# Edits to an antibody Fv against a bacterial cupin

The target is a bacterial cupin type-2 domain-containing protein: MDVTNYFPGDEMNLIDLGDGIKRKVTAYSDNLMCVEVHFEEGAVGALHSHPHEQITYILSGRFEFNIGGTKKILSAGDSTYKQPNIEHGAVCLEPGVLLDIFTPSRADFL

The starting antibody Fv is: VH: EVQLVESGGGLVQPKGSLKLSCATSGFTFSDYIMHWVRQAPGKDLEWVARIQVKSQNYATYYAASVKDRITISRDDSQSMLYLEMNSLRSEDTAMYYCVRQDDIGGVAVLDFWGQGTTLTVSS VL: EIQMTQTTSSLSASLGDRVTISCRASQDVYKQVNWYQQQPDGAVKLLIYYTKKLHSGVPSRFSGSGSGTDYSLTITNLEQEDIATYFCQQHYDLALTFGGGTKLEIK

Computed backbone of the complex, before any changes:
């Protein structure tokens, strides 16, 4: 099986999800995926859950995260960890970009 | 076909106890967060409790109105959801719905509801 | 906990009419509002999620809108099968709450 090691950013598509959110898969394998999610002010990652583990690193902006019912405001340089199936969501307080890392890959994003 | 079938309702006396059951089929029960929602006669729908999946250690969350009197539980091997209620009060008289939570497009929804089972707490 | 208020408890309309059912949240719920239809026999179905997205199989005469604290469900070209009670629900918090319901009758 051939492995792709290089994902030039200008070759990866920024997909408009509507409601102030855009998403770009930046790199992936079967077991690991990195995703940029771009938020306008007030845009919402709705409360939901999924089996994938997830780390979010905040590249820019300010966000209220709700993870497992606990809310916290985070900004650039901060991170979150979401266990498999924990309920979580985010509200964009100041426009910014989140870097989401999933294991296994979100096949539904491809 | 997704099916949710509640049972175990009936007439109970105040301060009594009852255990409701929900038999599920047509989906992989162990993958889904499950809820109980109730509706007193002529009143609002009221969320009661939810129970997480195994990877979240079956963590529970309860409405304040029923905390400490009610226990939600599940048996993944039998695809069953349960609600055990103790110290019953007249305000617990309601239709009780078994409800599945799904993720549709990154949004949590209550997408399938059972037909309900009626609990009546006598006066 | 977040209160969801439907001030209109019942509503009478004619076949073919357009109706709007309102729902107000006690705080901003960031568009995390779902709408449910409860039939007279008690059966409940999801209609709309995330303010305006139609659940699979729901007729396009149903639509949703809103933001902040104010949300609405609109039904156009009313049909006999639309006799039901309609509930809004917020899913911004883990502690879910529903509106009091609006019973729709066709006169």
């Amino acid at each position: 099986m051939d492995v792709t090691n290089y994902f030039p950013g200008d070759e990866m598509n920024l997909i408009d999800l509507g409601d102030g959110i855009k998403r770009k898969v930046t790199a992936y394998s079967d077991n690991l995926m990195c995703v940029e999610v771009h938020f306008e002010e007030g845009a919402v990652g709705a409360l939901h859950s999924h089996p994938h583990e997830q780390i979010t690193y905040i590249l820019s902006g300010r966000f209220e995260f709700n993870i497992g019912g606990t809310k916290k405001i985070l900004s650039a340089g901060d991170s979150t960890y979401k266990q498999p199936n924990i309920e979580h969501g985010a509200v964009c307080l100041e426009p910014g970009v989140l870097l989401d890392i999933f294991t296994p890959s979100r096949a539904d994003f491809l | 076909e997704v099916q949710l079938v509640e049972s175990g309702g009936g007439l109970v006396q105040p301060k009594g106890s009852l255990k409701l059951s929900c038999a599920t089929s047509g989906f992989t029960f162990s993958d889904y967060i499950m809820h109980w929602v109730r509706q007193a006669p002529g009143k609002d729908l009221e969320w009661v409790a939810r129970i997480q999946v195994k990877s979240q250690n079956y963590a529970t969350y309860y409405a304040a109105s029923v905390k400490d009197r009610i226990t939600i539980s599940r048996d993944d091997s039998q695809s069953m959801l349960y609600l055990e209620m103790n110290s019953l009060r007249s305000e617990d008289t309601a239709m009780y719905y078994c409800v599945r939570q799904d993720d549709i497009g990154g949004v949590a929804v209550l997408d399938f509801w059972g037909q309900g089972t009626t609990l009546t707490v006598s006066s | 906990e977040i209160q969801m208020t439907q001030t209109t408890s019942s509503l009478s309309a004619s076949l073919g009419d357009r109706v709007t059912i309102s729902c107000r949240a006690s705080q901003d719920v960031y568009k995390q509002v779902n709408w449910y239809q409860q039939q007279p026999d008690g059966a409940v179905k999801l209609l709309i999620y995330y303010t305006k997205k139609l659940h699979s199989g729901v007729p396009s005469r149903f639509s949703g809108s809103g933001s902040g604290t104010d949300y609405s469900l609109t039904i156009t070209n009313l049909e006999q099968e639309d006799i039901a009670t309609y509930f809004c629900q917020q899913h911004y918090d883990l502690a879910l709450t529903f509106g009091g319901g609006t019973k729709l009758e066709i006169k």

The site consists mostly of loops. Heavy-chain CDR-H2 faces target Pro84 to Glu87, and CDR-H3 runs along Ala46 to His48. The light chain reaches target Asp19, Val44 and the region around Lys71. Numbering is sequential along each chain. All structures and binding outcomes here are computed, with no affinity measurements behind them. Each round edits the parent, the best design so far.

Round 1. Heavy-chain Asp103Asn/light-chain Tyr92Val alters both CDR3 loops. Asp103 packs on target His48, while Tyr92 hydrogen-bonds to target Glu64 and rests against Lys71. In a word, the prediction is better, and this becomes the parent. Asn103 adds hydrogen bonds to the side chain and backbone of target Ser49. Val92 makes little contact, and light-chain Asp93 and Lys31 gain bonds to target Asn66 and Asp19, respectively. The amide's ability to donate hydrogen bonds may help, though neither edit is tested alone.

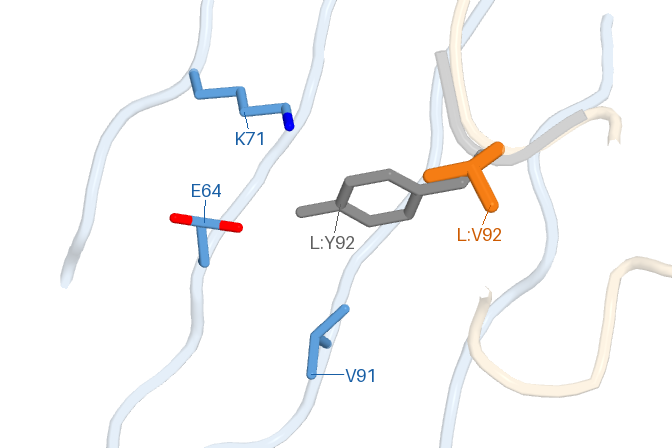
Light-chain Tyr92Val near target Glu64, Lys71 and Val91, with the old side chain gray, the new one orange and target residues blue. The close-ups each come from a single predicted structure, whose polar contacts are dashed; the text goes by what most predictions agree on, which may be fewer bonds.

Round 2. Heavy-chain Val53Ile/Ser55Glu lies in CDR-H2. Val53 packs on target Asn85, and Ser55 hydrogen-bonds to Asn85 and the Pro84 backbone. The short version is likely worse binding. Ile53 keeps the packing, but Glu55 makes neither bond, which suggests that a long carboxylate substitutes poorly for a short hydroxyl.

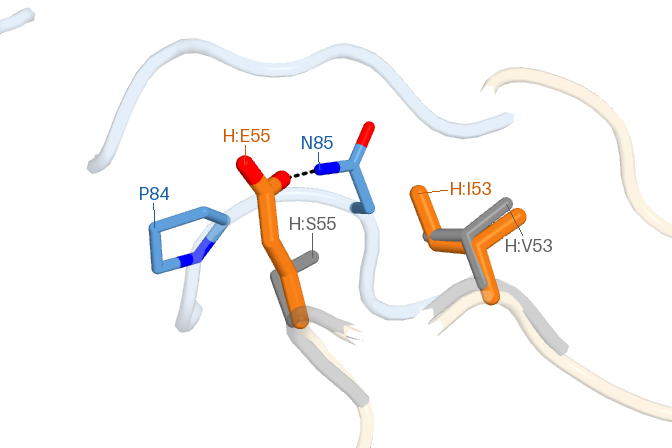
Heavy-chain Val53Ile/Ser55Glu beside target Pro84 and Asn85.

Round 3. Heavy-chain Ala108Ile changes a CDR-H3 residue whose backbone hydrogen-bonds to that of target Leu47. The main point is that it is predicted to weaken the interaction greatly. Ile108 packs on Leu47 and His48, but the backbone bond disappears, as does the salt bridge from light-chain Lys52 to target Asp19. The branched side chain probably holds the backbones apart.

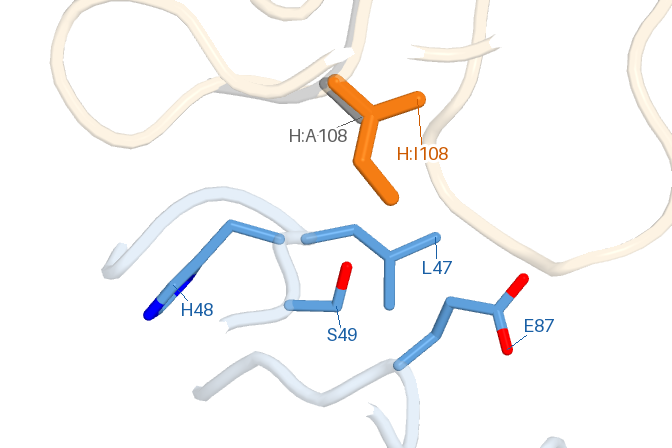
Heavy-chain Ala108Ile among target Leu47, His48, Ser49 and Glu87.

Round 4. Heavy-chain Asn103Phe replaces the amide that contacts target His48 and bonds to Ser49. Summed up, predicted binding is far worse. The variant has no reliable modelled placement. A phenyl ring cannot reproduce the hydrogen bonds and may also be too large.

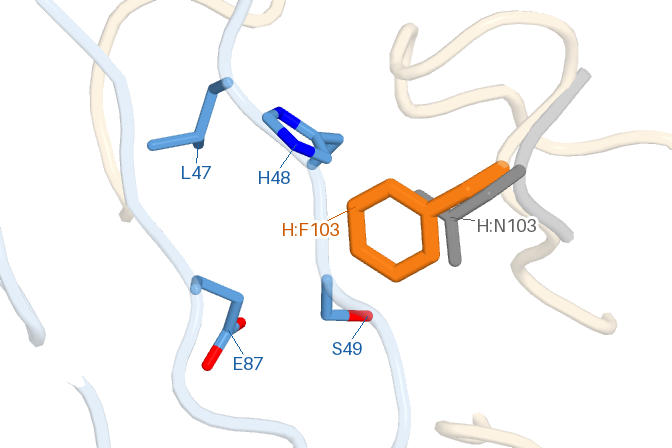
Heavy-chain Asn103Phe, overlaid on the parent's pose, near target Leu47, His48, Ser49 and Glu87.

Round 5. Heavy-chain Gly106Phe/light-chain Tyr50Phe edits CDR-H3 and CDR-L2. Gly106 only grazes target Ala46 to His48, and Tyr50 packs on Ala46. In short, binding is likely about the same, and the parent stays. Phe106 reaches target His48, Arg106 and Phe109, while Phe50 touches Asp19, Val44 and Ala46. There is evidently room for a ring at 106, but the contacts do not explain the lack of gain.

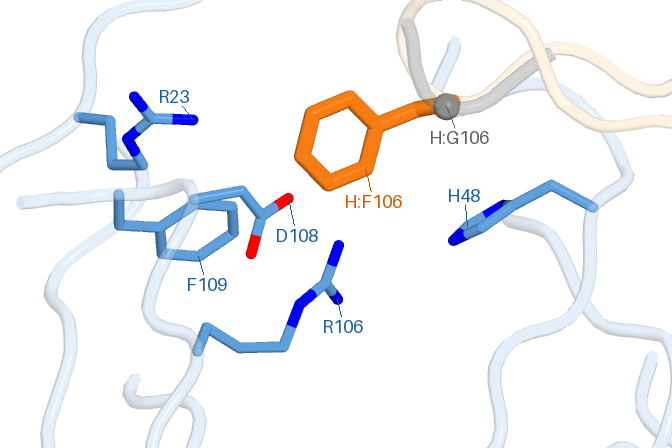
Heavy-chain Gly106Phe with target Arg23, His48, Arg106, Asp108 and Phe109.

Round 6. Light-chain Tyr30Leu/Gln32Asn lies in CDR-L1. Tyr30 packs on target Val44 and Val91, while Gln32 touches Ala46 and hydrogen-bonds to the Leu47 backbone. The pair is expected to weaken the interaction sharply. Leu30 retains only Val44, Asn32 loses the backbone bond, and heavy-chain Gln52 loses its bond to target Glu87. Asparagine, one methylene shorter than glutamine, may simply fail to reach.

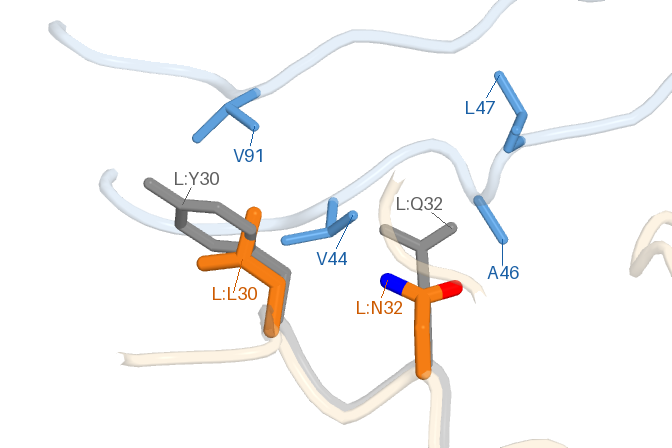
Light-chain Tyr30Leu/Gln32Asn against target Val44, Ala46, Leu47 and Val91.

Round 7. Heavy-chain Gly106Pro/light-chain Tyr30Trp replaces the glycine skimming target Ala46 to His48 and the tyrosine on Val44 and Val91. The overall prediction is much worse, and no dependable complex emerges. Proline may distort CDR-H3, or tryptophan may crowd the valines; the pair cannot separate these explanations.

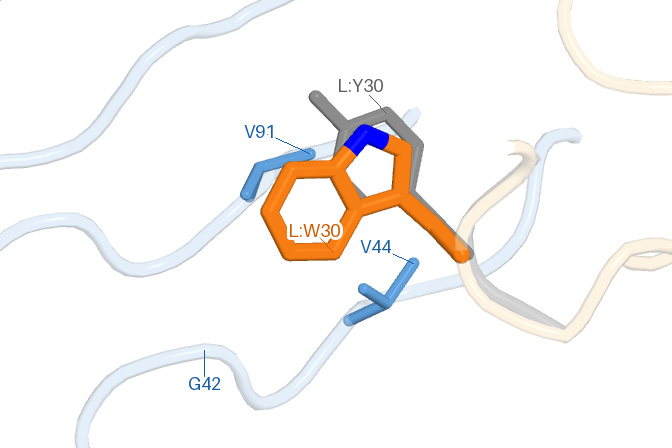
Light-chain Tyr30Trp, overlaid on the parent's pose, near target Gly42, Val44 and Val91.

Round 8. Light-chain Lys52His/Lys53Arg lies in CDR-L2. Lys52 forms a salt bridge with target Asp19, and Lys53 has no stable contact. The short version is likely better binding, making this the new parent. His52 packs on and hydrogen-bonds to Asp19, while Arg53 supplies the salt bridge. Light-chain Tyr50 gains contact with Asp19 and a bond to the target Val44 backbone, though light-chain Lys31 loses its bridge. Surrounding the carboxylate more fully plausibly explains the gain.

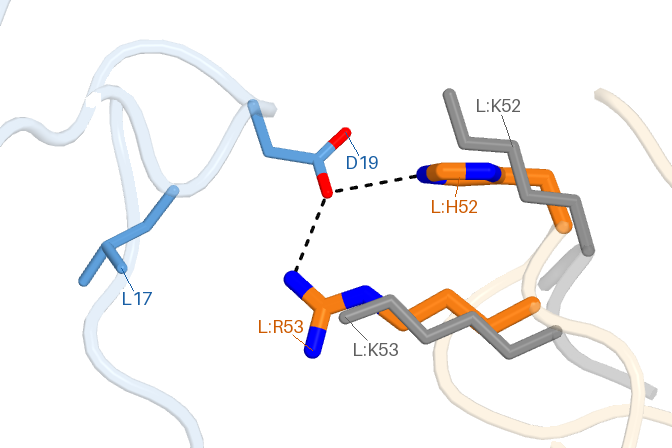
Light-chain Lys52His/Lys53Arg beside target Leu17 and Asp19.

Round 9. Heavy-chain Ser55Tyr replaces the serine bonded to target Pro84 and Asn85. It is predicted to weaken the interaction severely, and the Fv's placement becomes uncertain. Tyrosine retains a hydroxyl, but probably holds it too far out to serve this loop.

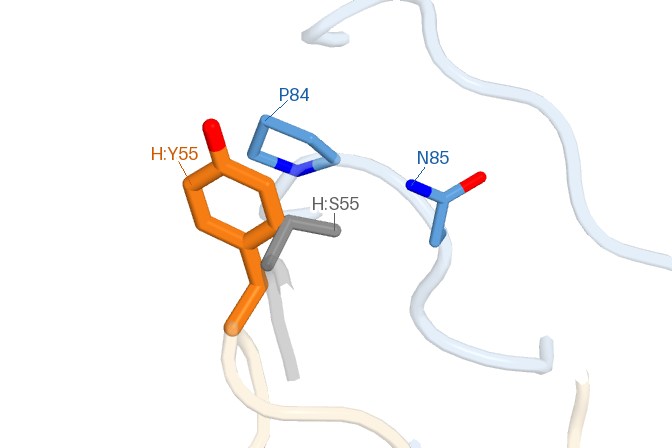
Heavy-chain Ser55Tyr beside target Pro84 and Asn85.

Round 10. Light-chain Asp93Trp/Leu94Val lies in CDR-L3. Asp93 hydrogen-bonds to target Asn66, and Leu94 packs on target Gly69 and Glu87. Put briefly, predicted binding is far worse, with no trustworthy pose. A bulky indole in place of a small hydrogen-bond acceptor could be responsible, as could the shorter reach of valine.

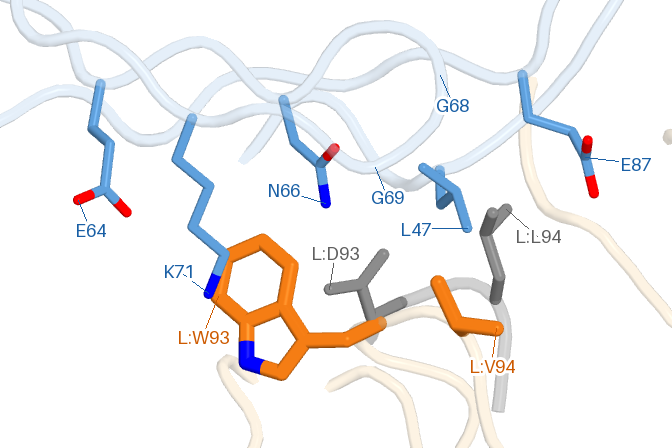
Light-chain Asp93Trp/Leu94Val, overlaid on the parent's pose, with target Leu47, Glu64, Asn66, Gly68, Gly69, Lys71 and Glu87.

Round 11. Heavy-chain Ser55Thr again changes the partner of target Pro84 and Asn85. In short, there is likely no real change, and the parent stays. Thr55 keeps both hydrogen bonds and adds packing on Pro84. Together with the glutamate and tyrosine variants, this suggests that a hydroxyl close to the backbone is what matters.

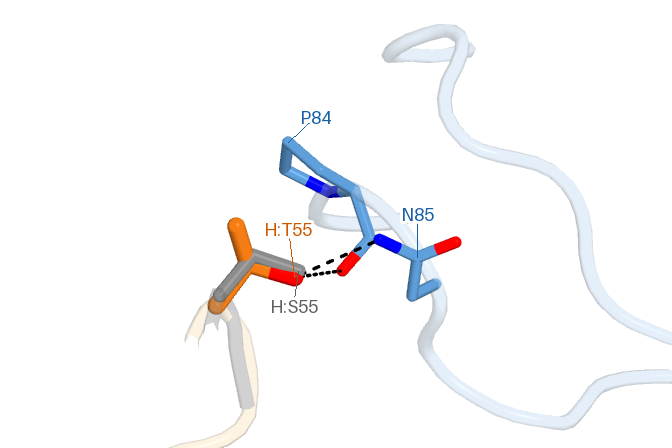
Heavy-chain Ser55Thr beside target Pro84 and Asn85.

Round 12. Light-chain Tyr30Asn removes the ring lying on target Val44 and Val91. The edit is expected to leave the interaction essentially alone and is not carried forward. Asn30 touches only Val44, so the Val91 contact appears dispensable. By inference, Gln32Asn is the likelier cause of the loss in round 6.

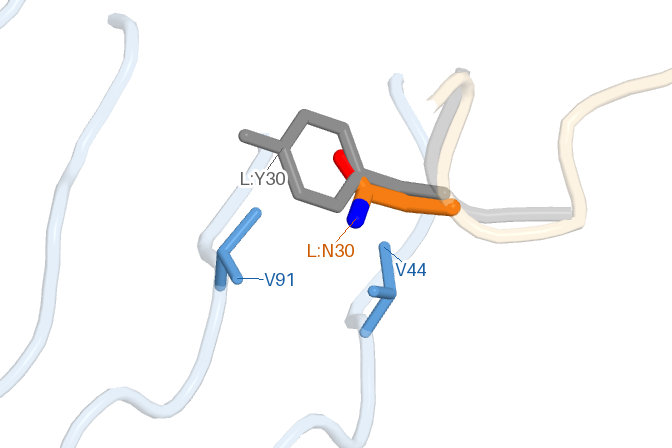
Light-chain Tyr30Asn beside target Val44 and Val91.

Round 13. Light-chain Gln32Phe/Asp93Gln changes two polar contacts. Gln32 packs on target Val44 and Ala46 and bonds to the Leu47 backbone, while Asp93 bonds to target Asn66. Summed up, the prediction is much worse, and the complex cannot be placed reliably. Phenylalanine cannot make the backbone bond, and Gln93 changes both length and charge, so either may contribute.

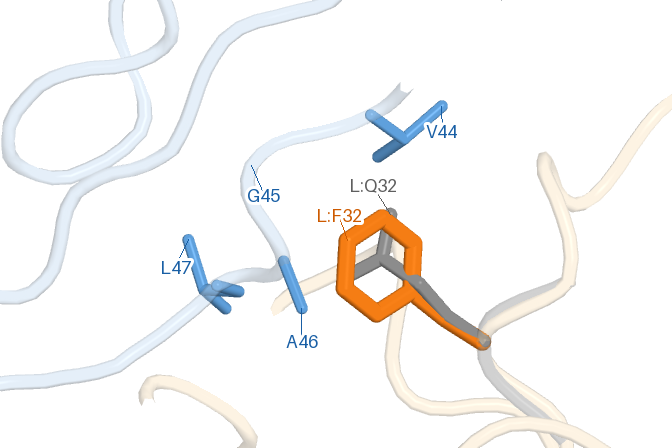
Light-chain Gln32Phe, overlaid on the parent's pose, along target Val44, Gly45, Ala46 and Leu47.

Round 14. Light-chain Lys31Arg/Asp93Ala replaces a lysine that only brushes target Asp19 and the aspartate bonded to Asn66. The short version is likely far worse binding. Arg31 gains a salt bridge to Asp19, but light-chain His52 stops packing there, and Ala93 loses the Asn66 bond. All three variants lacking Asp93 fare badly, which implicates that residue, although each carries a second edit.

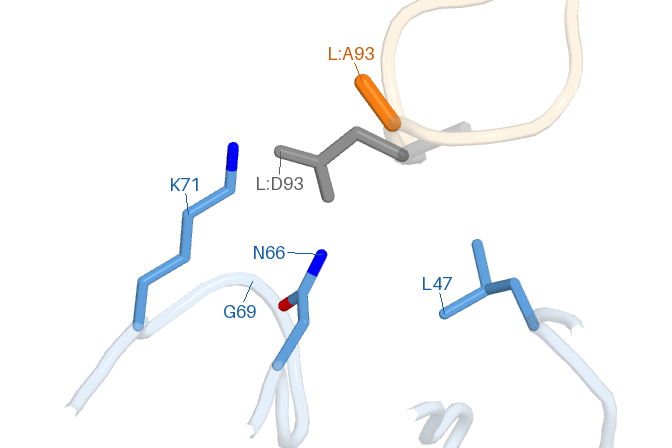
Light-chain Asp93Ala near target Leu47, Asn66, Gly69 and Lys71.

Round 15. Heavy-chain Gly106Asp adds a side chain where CDR-H3 lightly touches target Ala46 to His48. It is predicted to strengthen the interaction and is kept. Asp106 packs on target His48, bonds to it through its own backbone, and forms a salt bridge with target Arg106. These contacts apparently outweigh the nearby negative charge of target Asp108.

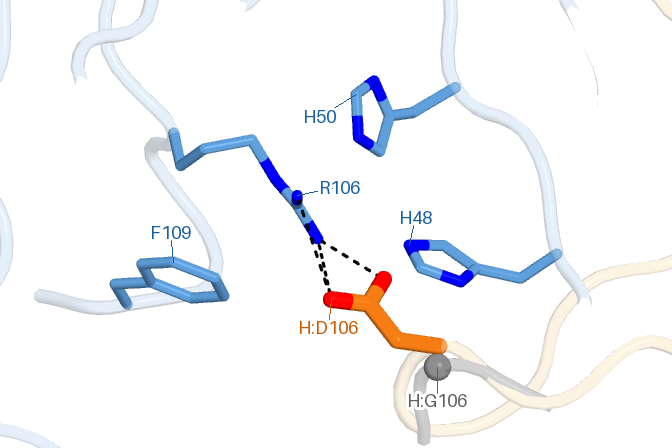
Heavy-chain Gly106Asp with target His48, His50, Arg106 and Phe109.

The best design combines heavy-chain Asp103Asn/Gly106Asp with light-chain Lys52His/Lys53Arg/Tyr92Val. It has a confidently modelled interface and is predicted to bind far better than the starting Fv.

Its sequence is: VH: EVQLVESGGGLVQPKGSLKLSCATSGFTFSDYIMHWVRQAPGKDLEWVARIQVKSQNYATYYAASVKDRITISRDDSQSMLYLEMNSLRSEDTAMYYCVRQDNIGDVAVLDFWGQGTTLTVSS VL: EIQMTQTTSSLSASLGDRVTISCRASQDVYKQVNWYQQQPDGAVKLLIYYTHRLHSGVPSRFSGSGSGTDYSLTITNLEQEDIATYFCQQHVDLALTFGGGTKLEIK

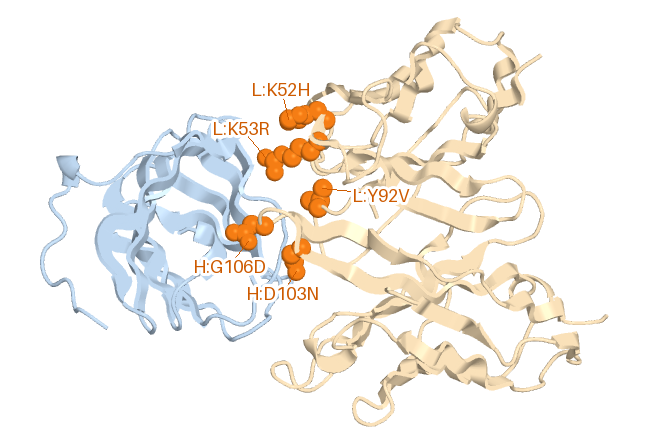
The final complex, with the target pale blue, the binder pale orange and side chains that differ from the start as orange spheres.

For this target, the predictions favor polar side chains of the right length over added bulk. Along target Leu47 to Ser49, they favor a small residue at heavy-chain 108 and glutamine at light-chain 32, both bonded to the Leu47 backbone, plus asparagine at heavy-chain 103 for Ser49. Heavy-chain 55 suits serine or threonine against target Pro84 and Asn85. The heavy-chain Arg50 salt bridge to target Glu87 is present in both the starting and final designs but is untested.

Favored partners for the target's charges are aspartate at heavy-chain 106 for Arg106 and the light-chain His52/Arg53 pair for Asp19. Light-chain Asp93, facing target Asn66, appears worth keeping, whereas light-chain 30 does not need a ring. The predictions argue against large side chains at heavy-chain 55, 103 and 108, and against trading an existing backbone hydrogen bond for extra packing.